Antibody Fv substitutions against a Phocaeicola DUF285 protein

The target was a DUF285 domain-containing protein from Phocaeicola, possibly a single domain of it, with the sequence: MSKLYKPGSLKELRELVNNETVCLGDIDTSLITDMSWLFCDSKRTDFDGLETWDTSHVTTMERMFLRAKYFNHPIGNWDVSSVTNMECIFCGCSNFISR

Its site consisted of loops bearing a hydrophobic patch and several basic residues. The starting antibody Fv was: VH: QVQLQQSGPGLVKPSGTLSLTCAVSGASITDYLGWSWVRQSPGRGLEWIGGINLLRYAIYSPSLKSRVTMSVDQPKNQFSLHLTSVTAADTAVYYCARGNGLFDYWGQGTLVTVSS VL: DIQLTQSPSSLSVSVGDRVTITCRASQAIDDDLAWYQQKPGKAPKLLLYAVDDLQSGVPSRFSGSGSGTDFTLTISSLQPEDFATYYCQHYYGYTFFGGGTKVEIK

Predicted complex (target, then binder):
């Protein structure tokens, strides 16, 4: 129901996403405006819950998934209306998105 | 299996707009991270024009950014390229491709000639 | 912007030869270097990415190496179907291609 974590900065968010015991779906991202480089070089194979993130206040996703080789999660419904920079967001990722 | 089929005029007048469409069959366009256009000419070789990702955000080559737009028509399972104010330097074979950086499937290619 | 300079621009070789093609970047790059094969009238075909990772379905006689500014595509024993033009690509951020290397029959 309510999310377990509510990071106030990219630094705090990065610490949560790099903690193997934290489910991505438990993170309330509503305070985050910068997600650049967040999953850079990520070895994650499970991005479950990522589709629930509030991205409506995010202004940059630059290189967010750079070389996240196993990224294949459906995020097409994210609200990216505030984003002005998505440079290289999926460089080095697989092209296929599992449904 | 996934196939990319290009359509659009092969002749465009100087100062006009080059418009091409890539129809995707064998899968939904939303099943992949992104889709791109690449062109090839004797003078410049292979040149990436730009791409549009599953979030419908487009990124364009800096040299063409002021003249290019890309779009997705999800109901038709197609994506498109528009390049404005063309000159003879824009004469090339244009390819659509699957990918936002690495291009693992390509359309058949369309020779577009800019001539009066 | 990164410039990629391929050498040689062309070479004449025989079936069975070991073929080496180089790609030099104008500044040091990470592992975001790919190779494509193109035959006349056809679209390019992805061979290798991340310097040395083979794309699915690509024969093991193709290999890649290099780091920094200098990268190499090697064909260990050329086959008749390998006569083509080869392109390197840097795909970090904006995408740039090399000028190509034509491999033709001697």
């Amino acid at each position: 129901m309510s999310k377990l974590y509510k990071p106030g900065s990219l630094k705090e968010l990065r610490e949560l996403v790099n903690n193997e015991t934290v489910c991505l779906g438990d993170i309330d991202t509503s305070l985050i405006t910068d997600m650049s480089w967040l999953f850079c070089d990520s070895k994650r194979t499970d991005f479950d819950g990522l589709e629930t993130w509030d991205t409506s206040h995010v202004t940059t996703m630059e290189r967010m998934f750079l070389r996240a080789k196993y990224f294949n999660h459906p995020i097409g419904n994210w609200d990216v209306s505030s984003v002005t920079n998505m440079e290289c967001i999926f460089c080095g990722c697989s092209n296929f998105i599992s449904r | 299996q996934v196939q990319l089929q290009q359509s659009g005029p092969g002749l465009v007048k100087p100062s006009g707009t080059l418009s091409l469409t890539c129809a995707v069959s064998g899968a939904s366009i939303t099943d992949y991270l992104g889709w791109s256009w690449v062109r090839q000419s004797p003078g410049r070789g292979l040149e990436w024009i730009g791409g549009i990702n599953l979030l419908r955000y487009a990124i364009y080559s800096p040299s063409l950014k002021s003249r290019v737009t890309m779009s997705v028509d999800q109901p038709k399972n197609q994506f498109s390229l528009h390049l404005t104010s063309v000159t003879a330097a824009d004469t090339a074979v244009y390819y659509c491709a699957r990918g936002n950086g690495l291009f693992d499937y390509w359309g058949q290619g369309t020779l577009v000639t800019v001539s009066s | 912007d990164i410039q990629l300079t391929q050498s040689p621009s062309s070479l004449s070789v025989s079936v069975g030869d070991r073929v080496t093609i180089t790609c030099r970047a104008s500044q040091a790059i990470d592992d975001d270097l790919a190779w494509y094969q193109q035959k006349p009238g056809k679209a390019p075909k992805l061979l290798l990415y991340a310097v040395d990772d083979l794309q699915s379905g690509v024969p093991s006689r193709f290999s890649g190496s290099g780091s920094g500014t200098d990268f190499t595509l090697t064909i260990s024993s050329l086959q008749p179907e390998d006569f083509a033009t080869y392109y390197c690509q840097h795909y970090y951020g904006y995408t740039f291609f090399g000028g190509g290397t034509k491999v033709e029959i001697k």

Residues are numbered sequentially along each chain, not by an antibody scheme. Initially, heavy-chain CDR-H1 and CDR-H2 covered target Phe71, Ile75, Trp78, Met86, Phe90 and Ile97, while the light chain reached target Arg63, Leu66 and Arg67. Every binding outcome, like every structure, came from prediction rather than measurement.

(1) The first variant combined heavy-chain p.Leu33Tyr, p.Leu55Phe and p.Ile59Ser. In CDR-H1, Leu33 had touched target Phe71, Phe90, Asn95 and Ile97. In CDR-H2, Leu55 had rested against target Ile75, Gly76, Trp78, Val80 and Met86, and Ile59 had grazed target Met86 through Cys88. Under these substitutions, predicted affinity went up, and the variant became the working design. In a shifted pose, Tyr33 hydrogen-bonded to target Asn72 and the His73 backbone, Phe55 kept the leucine's partners, and Ser59 stayed peripheral. Tyrosine's pairing of ring and hydroxyl may have helped, though no substitution was isolated.

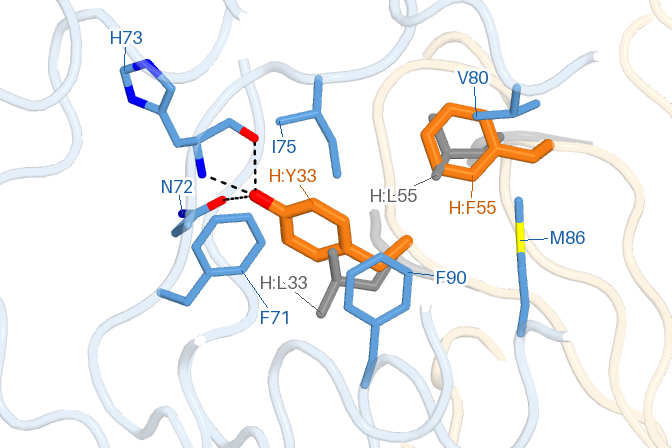
Heavy-chain p.Leu33Tyr and p.Leu55Phe, with old side chains gray, new ones orange, and target residues including Phe71, Asn72 and Met86 blue. Only one of the repeated predictions is pictured each time, with dashes for its possible hydrogen bonds; the text follows the consensus of the predictions, so the two can differ.

(2) Light-chain p.Tyr92Gln and p.Gly93Ser altered CDR-L3, where Tyr92 had leaned on target Leu66 and Arg67 and Gly93 had skimmed target Cys88 and Cys91. After these substitutions, modelled affinity was higher, and both were carried forward. The new polar residues touched the target only lightly in this model, so the contacts did not explain the gain.

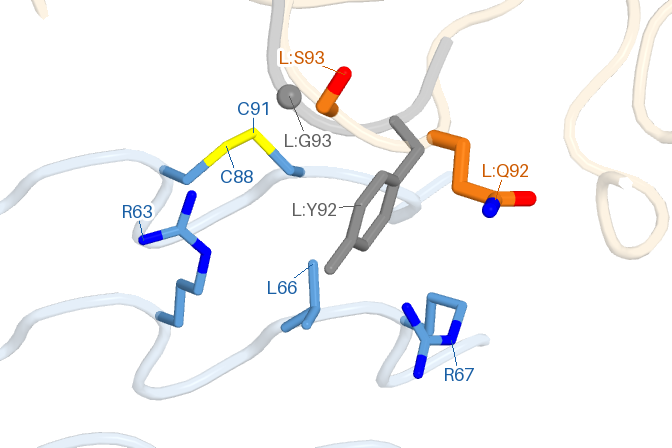
Light-chain p.Tyr92Gln and p.Gly93Ser with target Arg63, Leu66, Arg67, Cys88 and Cys91.

(3) Heavy-chain p.Tyr57Phe was paired with light-chain p.Asp31Asn. Tyr57 had contacted target Asn85 and Met86, hydrogen-bonding to the Met86 backbone and Glu87; Asp31 had formed a salt bridge with target Lys69. In the computational screen, the pair was predicted to weaken binding and was dropped. Phe57 met target Val83, Thr84 and Met86, Asn31 found no lasting partner, and light-chain Asp32 also lost its bridge to Lys69. Poorer charge pairing was a plausible cause.

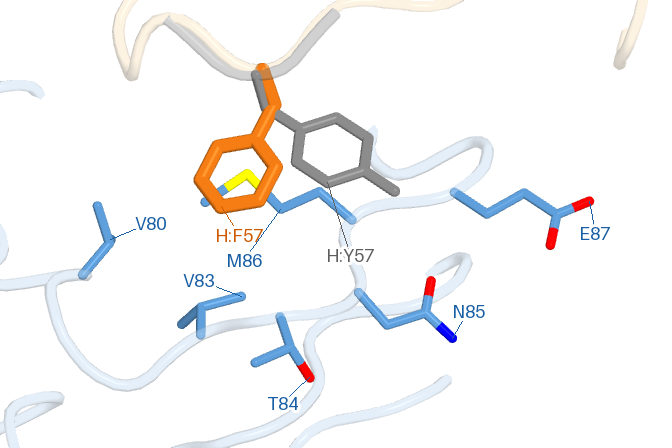
Heavy-chain p.Tyr57Phe with target Val83 through Glu87.

(4) Light-chain p.Asp32Tyr replaced a CDR-L1 aspartate that had bridged to target Lys69. Checked in silico, it looked like a wash and was not kept. The tyrosine lay against target Arg67, Lys69 and Gly92, suggesting that added packing roughly offset the lost salt bridge.

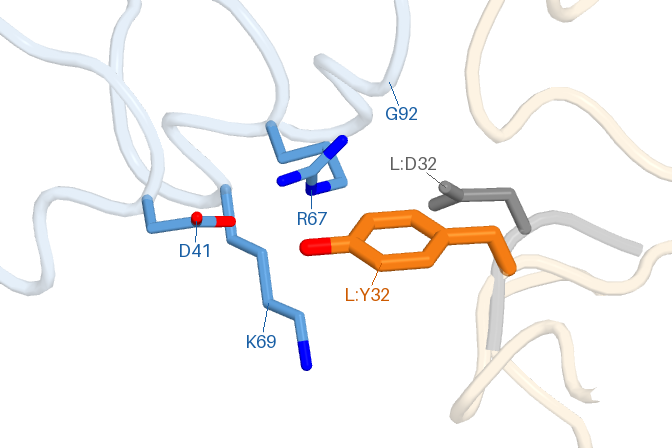
Light-chain p.Asp32Tyr with target Asp41, Arg67, Lys69 and Gly92.

(5) Heavy-chain p.Asn53Leu accompanied light-chain p.Ser56Asp. Asn53, in CDR-H2, had brushed target Met86 and Ile89, and Ser56, in CDR-L2, had touched target Arg99. The predicted interaction lost much strength against the working design, which was retained. The complex could not be modelled reliably, leaving the cause unresolved.

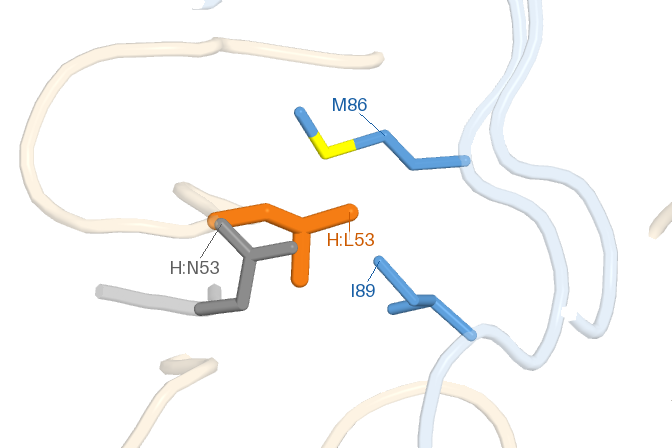
Heavy-chain p.Asn53Leu with target Met86 and Ile89.

(6) Heavy-chain p.Arg98Asp reversed the charge of a CDR-H3 residue that had hydrogen-bonded to target Ser98. Under this substitution, computed affinity went up, and it entered the working design. Asp98 packed against and hydrogen-bonded to target Asn95. The pose moved, bringing heavy-chain Tyr32 onto Asn95 and heavy-chain Asp31 into a backbone hydrogen bond with target Ile97. The short carboxylate probably suited the asparagine amide and let CDR-H1 settle along this segment.

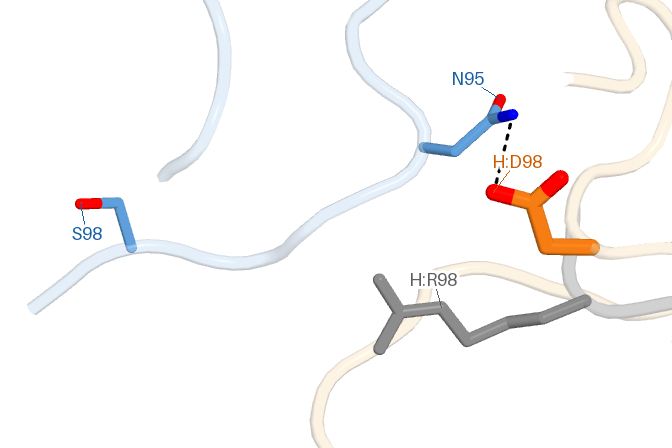
Heavy-chain p.Arg98Asp with target Asn95 and Ser98.

(7) Heavy-chain p.Tyr32Leu and p.Tyr57Trp were combined with light-chain p.Asp53Gln. Tyr32 had covered target Asn95 and Phe96, Tyr57 had touched target Asn85 and Met86, and Asp53, in CDR-L2, had bridged to target Lys69. After these substitutions, predicted affinity was far lower, and none was kept. Leu32 and Gln53 disengaged, Trp57 retained only Met86, and the shifted pose broke the backbone bond to target Ile97. Losing both an aromatic contact and a charge pair likely contributed.

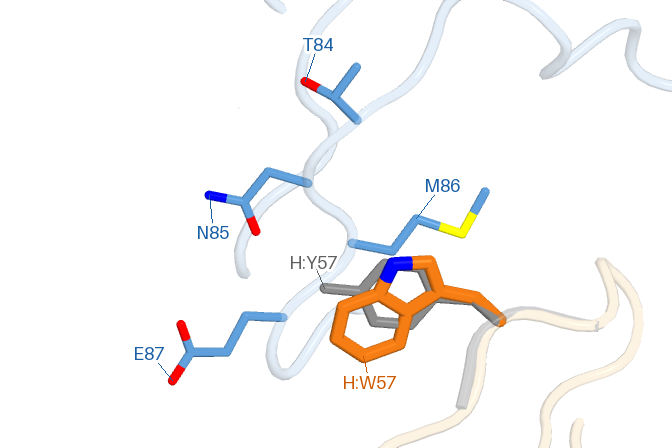
Heavy-chain p.Tyr57Trp with target Thr84 through Glu87.

(8) Heavy-chain p.Leu54Phe came with light-chain p.Asp30Asn. Leu54 had sat against target Phe90, and Asp30 had formed a salt bridge with target Arg67. In the screen, the pair was predicted to weaken binding greatly and was discarded. Phe54 left Phe90 for target Gly76 and Ile97, while neutral Asn30 touched Arg67 without the bridge. The bulkier ring, the missing charge or both could have been responsible.

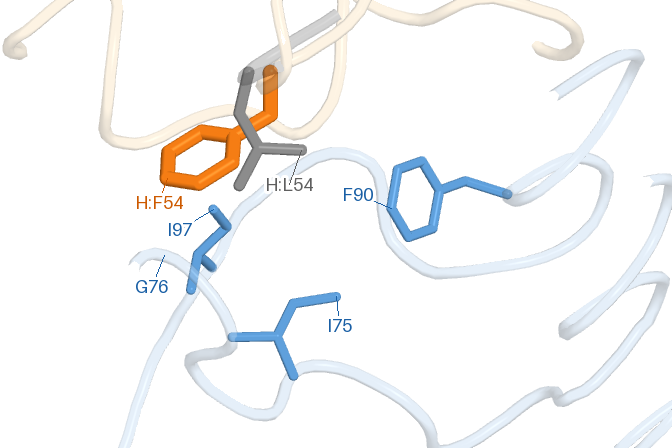
Heavy-chain p.Leu54Phe with target Ile75, Gly76, Phe90 and Ile97.

(9) Heavy-chain p.Tyr33Leu, p.Phe55Leu and p.Asp98Arg restored starting residues. Tyr33 had nestled among target Phe71, Phe90 and Asn95 through Ile97, bonding to the Asn72 and His73 backbone. Phe55 had occupied the patch around target Trp78, and Asp98 had held target Asn95. Checked in silico, the variant looked like a major downgrade and was rejected. The pose shifted: Leu33 kept only hydrophobic contacts, Arg98 had no stable partner, and Leu55 preserved its neighbours. This pointed tentatively to lost hydrogen bonding at heavy-chain positions 33 and 98.

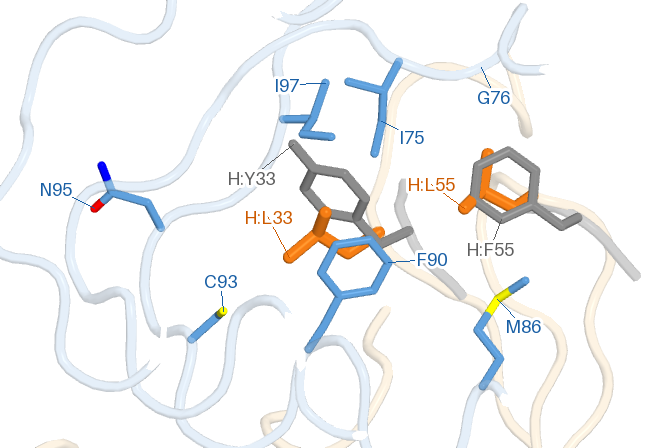
Heavy-chain p.Tyr33Leu and p.Phe55Leu with target Ile75, Met86, Phe90, Asn95 and Ile97.

(10) Heavy-chain p.Tyr33Phe and p.Asp104Val changed the tyrosine bonded to the backbone of target Asn72 and His73, and a CDR-H3 aspartate that had grazed target Asn95. The modelled interaction lost considerable strength against the working design, and neither was adopted. Phe33 packed broadly but without the hydrogen bonds, Val104 reached target Phe96, and heavy-chain Asp31 released target Phe96 and Ile97. The missing hydroxyl may have mattered, although the valine could also have displaced CDR-H1.

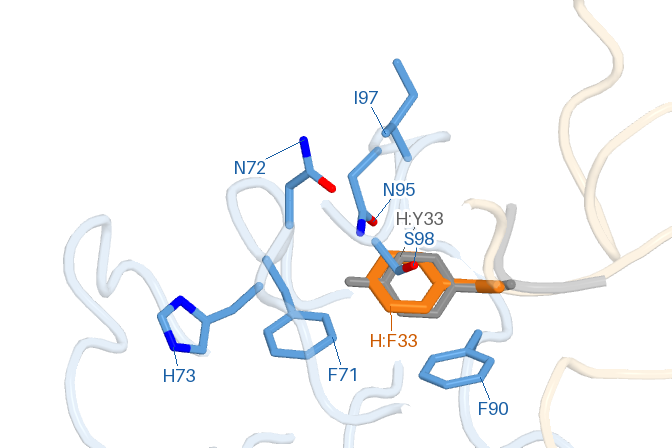
Heavy-chain p.Tyr33Phe with target Phe71, Asn72, His73, Phe90 and Asn95.

(11) Heavy-chain p.Tyr57Phe was made alone, at a residue then touching target Asn85 and Met86. Under this substitution, predicted affinity held about steady, and tyrosine stayed. Phe57 again met target Val83, Thr84 and Met86. The hydroxyl appeared dispensable, implicating light-chain p.Asp31Asn in variant 3, although the working design had since changed.

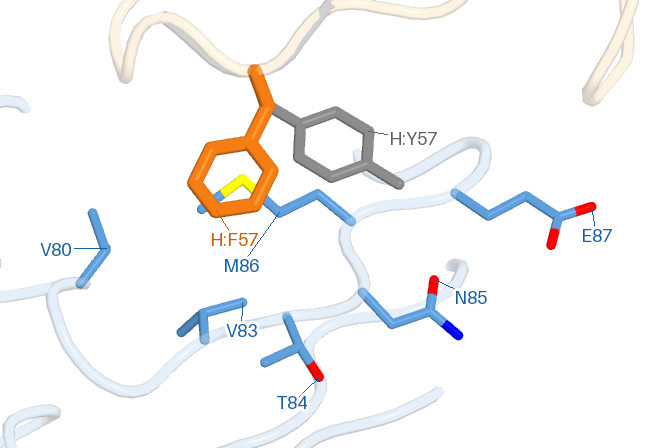
Heavy-chain p.Tyr57Phe with target Val80 and Val83 through Glu87.

(12) Heavy-chain p.Asp104Ser joined light-chain p.Asp30Leu and p.Asp53Pro. Asp104 had skimmed target Asn95, while Asp30 and Asp53 had bridged to target Arg67 and Lys69, respectively. After these substitutions, computed affinity was lower, and they were set aside. Ser104 remained marginal, Leu30 merely rested on Arg67, and Pro53 lost steady contact. Light-chain Gln92 and Ser93 also lost hydrogen bonds to target Arg63 and Glu87. Removing acids opposite basic residues was the likeliest explanation.

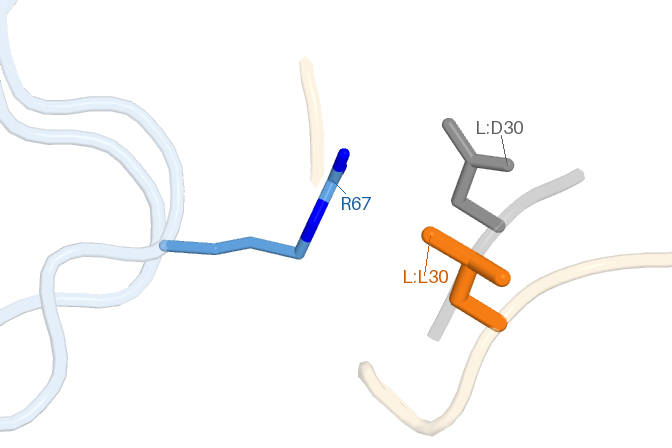
Light-chain p.Asp30Leu with target Arg67.

(13) Heavy-chain p.Tyr33Leu alone replaced the ring that had linked target Phe71 and Phe90 with the Asn72 and His73 backbone. In the screen, it was predicted to weaken binding and was not retained. Leu33 still touched target Phe71, Phe90 and Ile97 and kept a backbone bond to target Asn95, but no longer reached Asn72 or His73. Tyrosine's reach and hydroxyl therefore seemed useful. The loss was milder than in variant 9, suggesting that the other reversions together had added a cost.

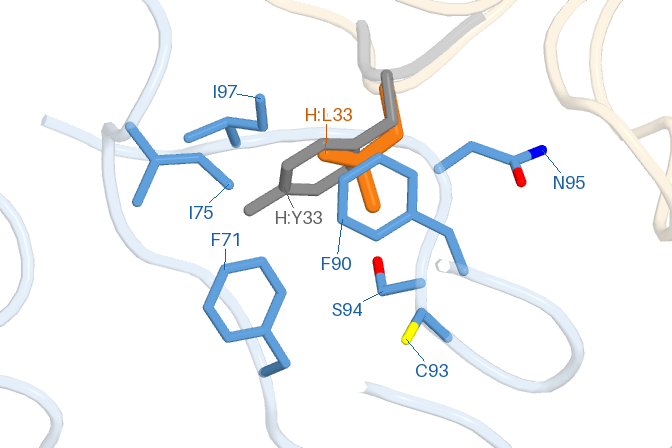
Heavy-chain p.Tyr33Leu with target Phe71, Phe90, Asn95 and Ile97.

(14) Heavy-chain p.Tyr32His and p.Leu54Ile were tested with light-chain p.Asp53Gly. Tyr32 had contacted target Asn95 and Phe96, Leu54 target Phe90, and Asp53 target Lys69. Checked in silico, the combination looked like a large downgrade, leaving the working design unchanged. His32 moved to target Ile97, Ile54 stayed on Phe90, and Gly53 made no persistent contact. As in variant 7, the Tyr32 packing and the Lys69 bridge vanished together, so their likely contributions could not be separated.

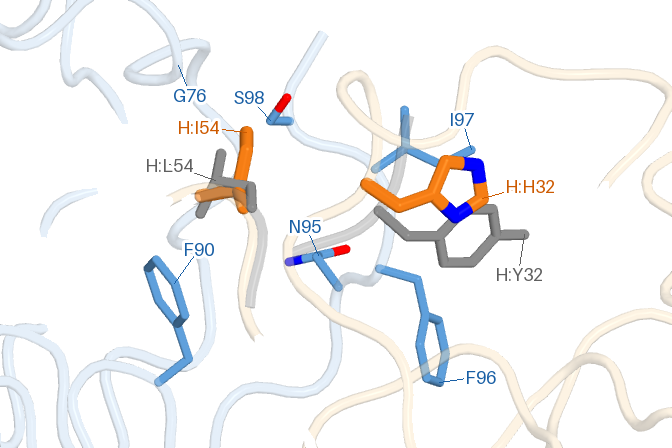
Heavy-chain p.Tyr32His and p.Leu54Ile with target Phe90, Asn95, Phe96 and Ile97.

(15) Heavy-chain p.Asp31Tyr, p.Tyr33His and p.Tyr57Gln were introduced together. Asp31 had engaged target Phe96 and Ile97, Tyr33 the surface around target Phe71 and Phe90, and Tyr57 target Asn85 and Met86. The predicted interaction lost a great deal of strength against the working design, and the variant was dropped. No dependable binding geometry emerged, so contacts could not explain the loss.

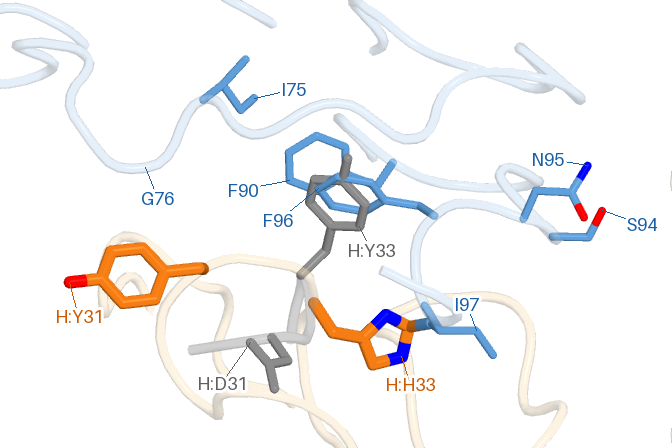
Heavy-chain p.Tyr33His and p.Asp31Tyr with target Phe90, Asn95, Phe96 and Ile97.

The best design was variant 6, carrying heavy-chain p.Leu33Tyr, p.Leu55Phe, p.Ile59Ser and p.Arg98Asp with light-chain p.Tyr92Gln and p.Gly93Ser. Its interface was confidently modelled, and it was predicted to bind far better than the start. Its sequence was: VH: QVQLQQSGPGLVKPSGTLSLTCAVSGASITDYYGWSWVRQSPGRGLEWIGGINLFRYASYSPSLKSRVTMSVDQPKNQFSLHLTSVTAADTAVYYCADGNGLFDYWGQGTLVTVSS VL: DIQLTQSPSSLSVSVGDRVTITCRASQAIDDDLAWYQQKPGKAPKLLLYAVDDLQSGVPSRFSGSGSGTDFTLTISSLQPEDFATYYCQHYQSYTFFGGGTKVEIK

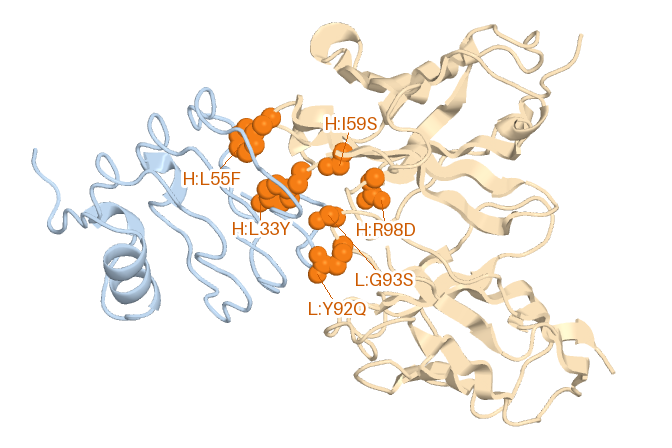
The final complex, with the target pale blue, the binder pale orange and side chains differing from the start as orange spheres.

On the heavy chain, the predictions most directly favored Tyr33, a ring for the hydrophobic patch with a hydroxyl for the target backbone, and Asp98, a short hydrogen-bond acceptor for target Asn95. Evidence from combined substitutions also favored aromatic Tyr32 against target Phe96, Leu54 against target Phe90, and a hydrophobic residue at position 55 near target Trp78. Position 57 accepted tyrosine or phenylalanine.

On the light chain, the predictions favored acids at positions 30 and 53, and possibly 31, facing target Arg67 and Lys69, though none was tested alone; position 32 tolerated tyrosine. Polar Gln92 and Ser93 were favored as a pair and, in the final model, reached target Arg63 and Glu87. The predictions argued against neutralizing the favored acids, shrinking the CDR-H1 tyrosines, or disturbing the backbone pairing of heavy-chain Asp31 with target Ile97.